Swaps in a minibinder for an AMP-binding enzyme C-terminal domain

The target is the AMP-binding enzyme C-terminal domain-containing protein from Acinetobacter Taxon 24D.

Target sequence: MYPNEIEAILAEHPDVIEAAVIGIPDEHTEESLKAFITSSNPNLSSDHMIKHCKENLTAYKVPKFIEILNGLPKSTVGKILQTELRQRE

Starting binder, the first working design: SLPRYRFILSYTDEDGRRVTVDIERPAANVIPLRHGDLVVYKIYDENGRLEYVVQFFRDEDGEYRPLRIYRWPGVRLFDPDARAERLDADDDQ

The structures and outcomes here are all computed: each verdict comes from a predicted interface, not from a measured affinity.

1. Does L33F/K42F/R76T/F78T compromise the binder's recognition of the target?
Prediction: Yes, recognition is badly compromised, and the working design stays as it is. In that design, L33 on strand 3 lies against the target's I17. K42 on strand 4 hydrogen-bonds to the target backbone at A11, H13 and V16 and rests on P14. On strand 7, R76 pairs with the target's E7 and hydrogen-bonds to N4, while F78 only grazes N4. With the swaps, the model finds no placement it trusts. A likely factor is lost polarity and charge: phenylalanine cannot replace lysine's hydrogen bonds, nor threonine arginine's charge. The four swaps come together, so none can be blamed alone.

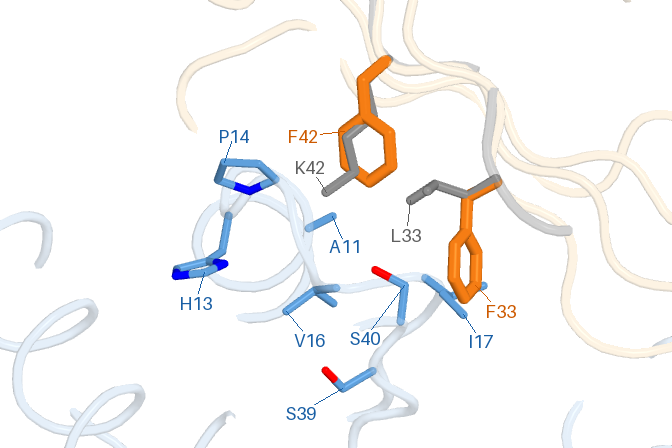
Close-up of K42F and L33F, laid onto the earlier design's pose, near the target's A11, H13, P14, V16, I17, S39 and S40; old side chains are gray, new ones orange and target residues blue. Throughout, dashed lines are the polar contacts of just the one model drawn; the discussion ignores those that don't recur across predictions.

2. If I43L/F57M/R68K/R76K were the only difference from the working design, would binding remain the same?
Prediction: No, it would decrease, so none of the four is kept. F57 on strand 5 covers the target's K74, V77 and G78. R68 on strand 6 and R76 on strand 7 both form salt bridges with E7, and R68 also reaches the backbone of A19. I43 has no steady contact with the target. The modelled pose of the variant is too uncertain to read contacts from. Both lysines keep the positive charge, so charge alone does not account for the drop; losing the aromatic ring at 57 may contribute, but the group cannot be separated.

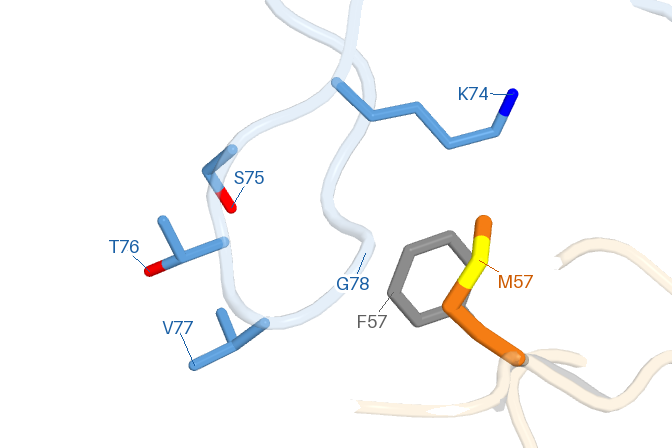
Close-up of F57M near the target's K74, S75, T76, V77 and G78.

3. Can I order F57Q without worrying about losing binding?
Prediction: No, binding likely drops, and by a large margin; F57 stays. This is a single swap, so the predicted loss belongs to position 57. The phenylalanine lies across the target loop at K74, V77 and G78. Glutamine is polar and has no ring, so it probably makes a poorer cover for that surface. No dependable pose emerges to show where the new side chain would go.

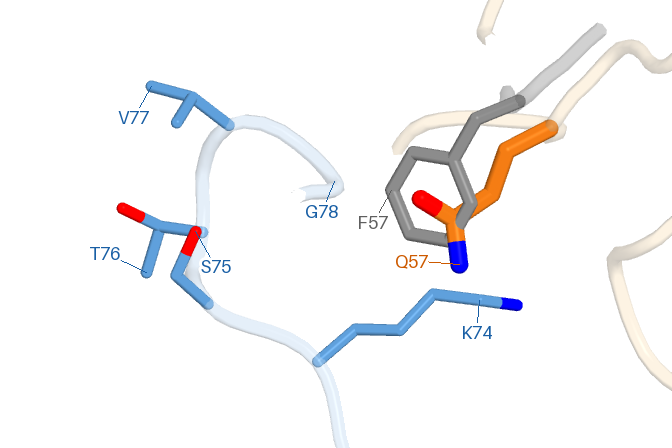
Close-up of F57Q near the target's K74, S75, T76, V77 and G78.

4. How would P32A change the binder's engagement with the target?
Prediction: It leaves engagement essentially unchanged, and the working design keeps P32. This residue is on strand 3 and has no steady contact with the target, either as proline or as alanine. Small shifts appear elsewhere: the binder's I31 now rests on the target's P14, while H35 loses T38 and R68 loses its hydrogen bond to the backbone of A19. The level result fits a position that does not itself meet the target.

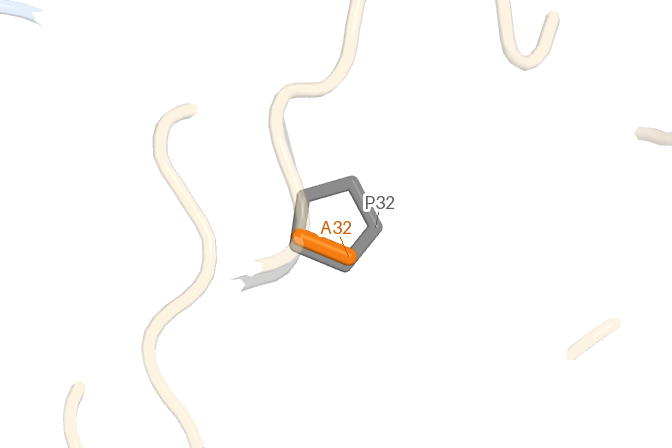
Close-up of P32A, where no target residue is close enough to be drawn.

5. After V40T, how well does this binder bind?
Prediction: Probably much less well than before, so V40 is retained. Valine 40, on strand 4, sits against the target's I17, one greasy side chain against another. Threonine is about the same size but carries a hydroxyl group. The likely problem is therefore polarity rather than bulk: a polar group is a poor partner for isoleucine. The variant's contacts cannot be read with confidence.

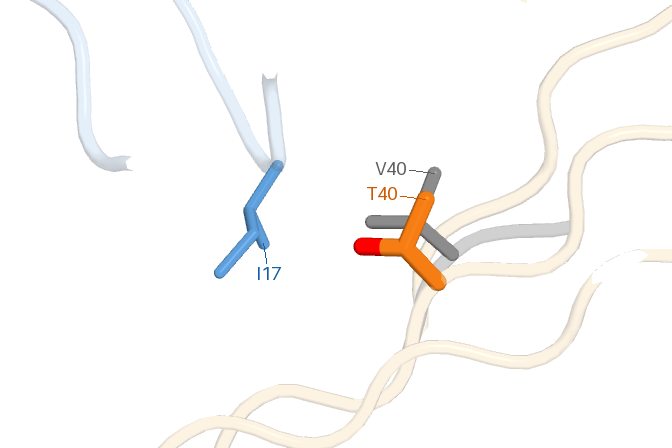
Close-up of V40T near the target's I17.

6. I was wondering whether you might tell me if the K42L change makes this binder a weaker binder of the target.
Prediction: Yes, a far weaker binder, and K42 stays in the working design. The side chain of K42 hydrogen-bonds to the target backbone at A11, H13 and V16, and also rests on P14. Leucine might still touch the proline, but it has nothing with which to make a hydrogen bond. Losing those polar contacts is the probable reason, although the variant gives no reliable pose to confirm it.

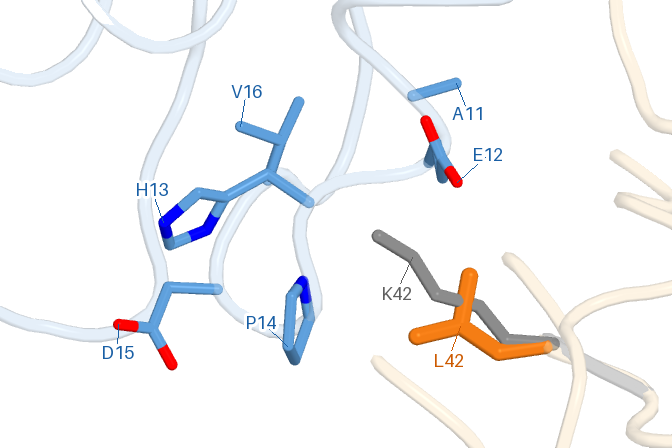
Close-up of K42L, laid onto the earlier design's pose, near the target's A11, E12, H13, P14, D15 and V16.

7. Does K42I compromise recognition of the target?
Prediction: Yes, recognition is severely compromised, and the lysine remains. The position and the contacts at stake are those of the previous step: three target backbone sites, at A11, H13 and V16, plus P14. Isoleucine branches differently from leucine but is just as unable to hydrogen-bond. That two greasy side chains of different shape both fail suggests that the missing polar group matters more than the shape. Here too, the new side chain has no placement worth trusting.

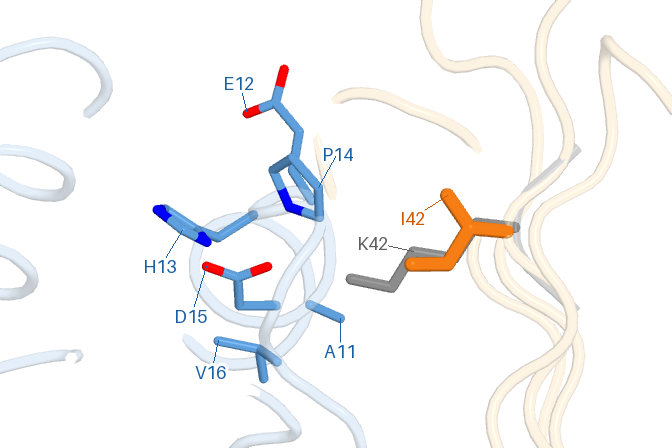
Close-up of K42I, laid onto the earlier design's pose, near the target's A11, E12, H13, P14, D15 and V16.

8. If Q55N were the only difference from the working design, would binding remain the same?
Prediction: No, it would increase, so N55 is carried forward. Position 55 is on strand 5, at the margin of the interface. Glutamine makes light contact with the target's I17 and E18; asparagine, shorter by one carbon but with the same amide group, makes light contact with E18 alone. The listed contacts do not explain the gain, since they shrink slightly.

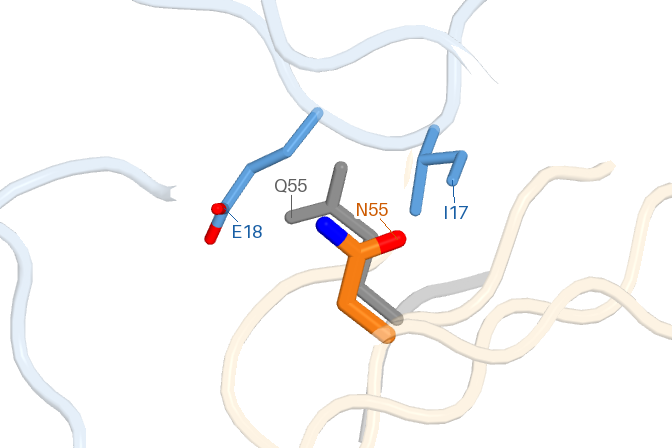
Close-up of Q55N near the target's I17 and E18.

9. Can I order H35K/L50R/R68F/W72I, on top of N55, without worrying about losing binding?
Prediction: No, binding likely drops sharply, and all four swaps are discarded. H35 on strand 3 touches the target's I17, T38 and N70. Two loop residues, L50 and W72, lie against E12, with W72 also reaching A11. R68 on strand 6 forms the salt bridge with E7 and bonds to the backbone of A19. Phenylalanine at 68 cannot carry the charge that pairs with E7, which is one plausible cause among four. The variant's interface is not modelled with confidence.

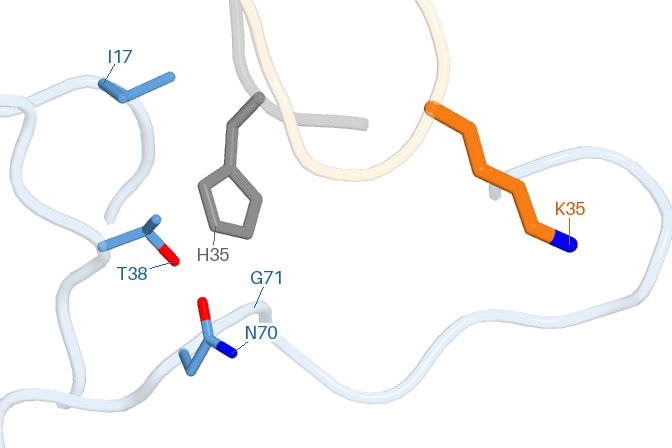
Close-up of H35K, laid onto the earlier design's pose, near the target's I17, T38, N70 and G71.

10. How would W72Y change the binder's engagement with the target?
Prediction: It strengthens engagement, and Y72 joins N55 in the working design. Tryptophan 72, in a loop, lies against the target's A11 and E12. Tyrosine keeps an aromatic ring there, now against A8 and E12, and its side chain adds hydrogen bonds to the backbone of those same two residues. The added polar contacts are a reasonable explanation for the predicted gain.

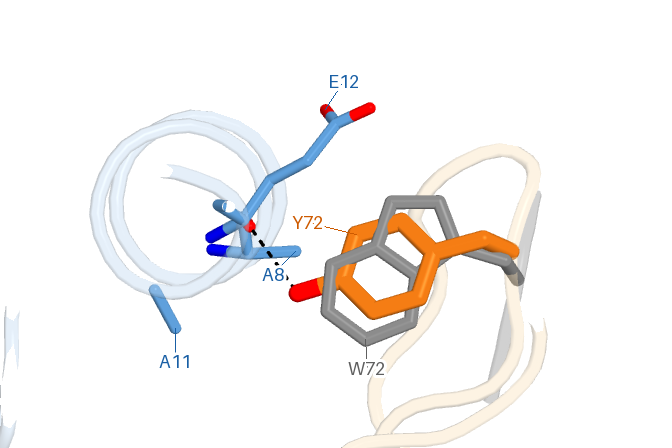
Close-up of W72Y near the target's A8, A11 and E12.

11. After P32A, tried again now that N55 and Y72 are in place, how well does this binder bind?
Prediction: Probably about as well as before, so P32 stays. Neither proline nor alanine at 32 has a steady contact with the target. The one change noted is at a neighbor on the same strand, where H35 picks up a hydrogen bond to the backbone of the target's N70. That extra bond brings no clear predicted benefit, and position 32 again looks tolerant.

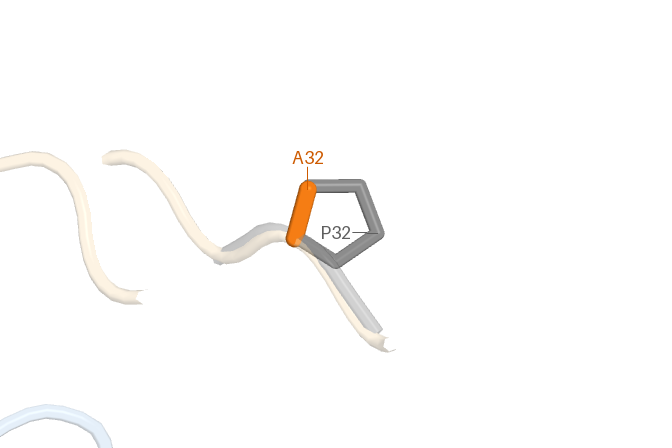
Close-up of P32A, where no target residue is close enough to be drawn.

12. I was wondering whether you might tell me if the L38K change makes this binder a weaker binder of the target.
Prediction: Yes, a much weaker binder, and L38 is kept. Leucine 38, on strand 4, rests on the target's E18. Lysine still touches E18, forms a salt bridge with it and also reaches K74. Elsewhere H35 gains the backbone of N70 but loses T38, and R76 gains a hydrogen bond to N4. On paper the contacts improve, so they do not explain the loss. One possibility is that the new positive charge is unwelcome beside the target's own K74.

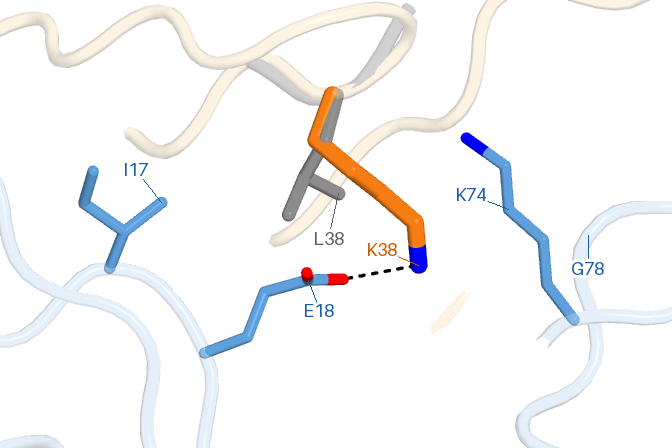
Close-up of L38K near the target's I17, E18, K74 and G78.

13. Does V40I compromise recognition of the target?
Prediction: Yes, recognition is compromised, and V40 stays. Isoleucine is as greasy as valine and still sits against the target's I17. Around it, however, L33 loses its own contact with I17, even as H35 gains a hydrogen bond to the backbone of N70 and L38 reaches K74. The extra carbon may crowd a spot that valine fills well, at the expense of L33.

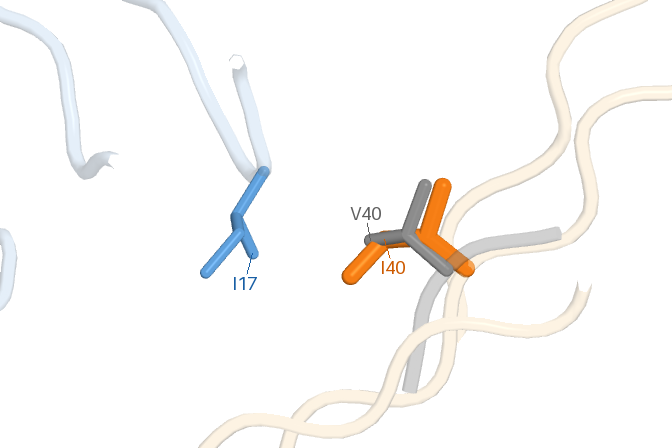
Close-up of V40I near the target's I17.

14. If I8L/T20D/Y72R/P80V were the only difference from the working design, would binding remain the same?
Prediction: No, it would increase, and all four swaps are carried forward alongside N55. Positions 8, 20 and 80 have no steady target contact before or after. At 72, tyrosine gives up its hydrogen bonds to the backbone of A8 and E12, and arginine lies against E12 instead. Nearby, the backbone of the binder's G74 now hydrogen-bonds to E12, and R76 bonds to N4. A positive side chain beside the acidic E12 is sensible chemistry, but the gain belongs to the group, not to R72 alone.

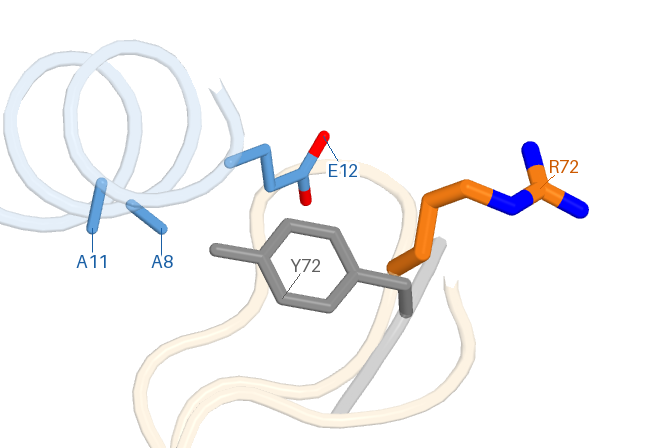
Close-up of Y72R near the target's A8, A11 and E12.

15. Can I order L33I/L50D/R71L/P73S without worrying about losing binding?
Prediction: No, binding likely falls a long way, and none of these swaps is adopted. L33 lies against the target's I17 and L50 against E12. R71 grazes E12, and P73 grazes I9 and E12. Two of the swaps make the surroundings of acidic E12 less favorable in charge, since L50D adds a negative side chain and R71L removes a positive one. That may contribute, but the four are not separated and the pose is unreliable.

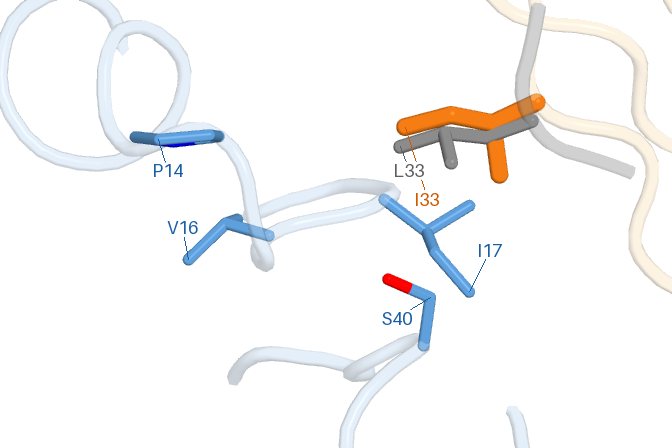
Close-up of L33I near the target's P14, V16, I17 and S40.

16. How would R72L change the binder's engagement with the target?
Prediction: It weakens engagement greatly, so R72 stays. Arginine 72 lies against the target's E12; leucine makes only slight contact there, and the hydrogen bond from the backbone of G74 to E12 disappears as well. Leucine has neither arginine's charge nor the aromatic ring of the earlier residues at this position, which probably leaves it little to offer E12.

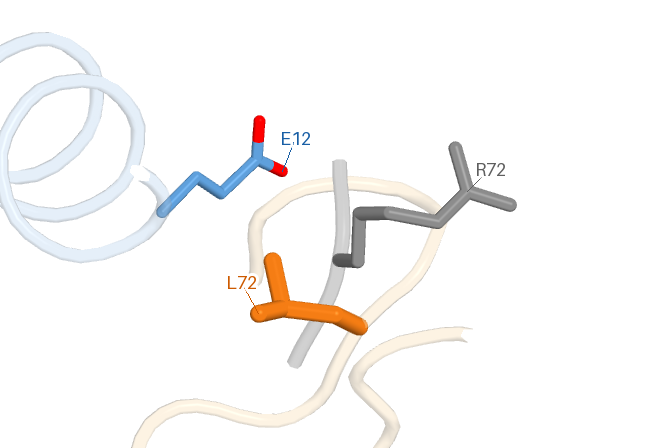
Close-up of R72L near the target's E12.

17. After L38P, how well does this binder bind?
Prediction: Probably less well than before, and L38 remains. Proline still touches the target's E18, but H35 loses its contact with T38. Proline has no backbone NH to give to strand pairing, so it may disturb strand 4 and its surroundings, rather than fail at E18 itself.

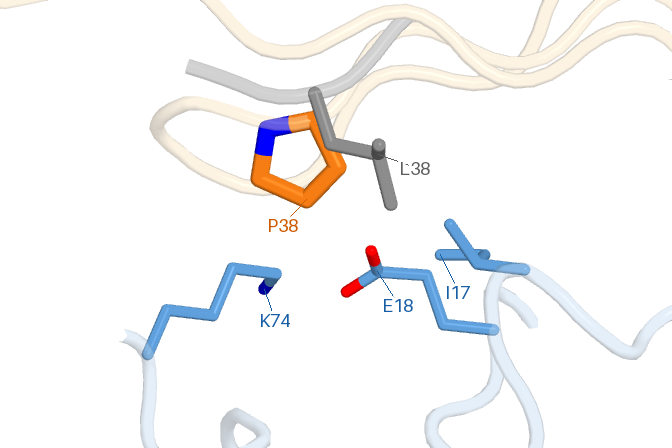
Close-up of L38P near the target's I17, E18 and K74.

The last working design is the best overall, and it is predicted to bind far better than the starting binder. It differs from it by I8L/T20D/Q55N/W72R/P80V.

Final binder: SLPRYRFLLSYTDEDGRRVDVDIERPAANVIPLRHGDLVVYKIYDENGRLEYVVNFFRDEDGEYRPLRIYRRPGVRLFDVDARAERLDADDDQ

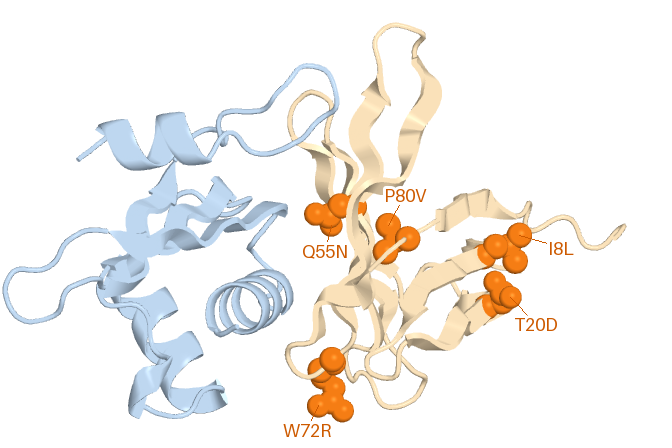
The whole final complex, with the target pale blue, the binder pale orange and the side chains that differ from the start shown as orange spheres.

What this target wants from a binder, as far as the predictions go, is a greasy center with well-placed polar and charged contacts around it. Facing the target's I17, they favor valine at 40: both a polar look-alike and a slightly larger side chain lose. L33 shares that surface, though its replacements were only tried in groups. At 38, leucine is favored over lysine or proline. At 57, phenylalanine suits the loop at K74, V77 and G78, and glutamine is a poor substitute.

Position 42 needs a side chain that can hydrogen-bond to the backbone of A11, H13 and V16; lysine does this, and leucine and isoleucine cannot. The target's acidic E7 is met by R68 and R76, with Y70 adding a hydrogen bond. Keeping both arginines is the cautious choice, since every swap there sat in a losing group, including the swaps to lysine.

Near E12, position 72 favors tyrosine over tryptophan, then accepts arginine within a winning group, while leucine is to be avoided. L50 also rests on E12, and its swaps to arginine and aspartate both fell in losing groups, so its own preference is unsettled. Position 32 tolerates alanine, and N55 helps for reasons the contacts do not show.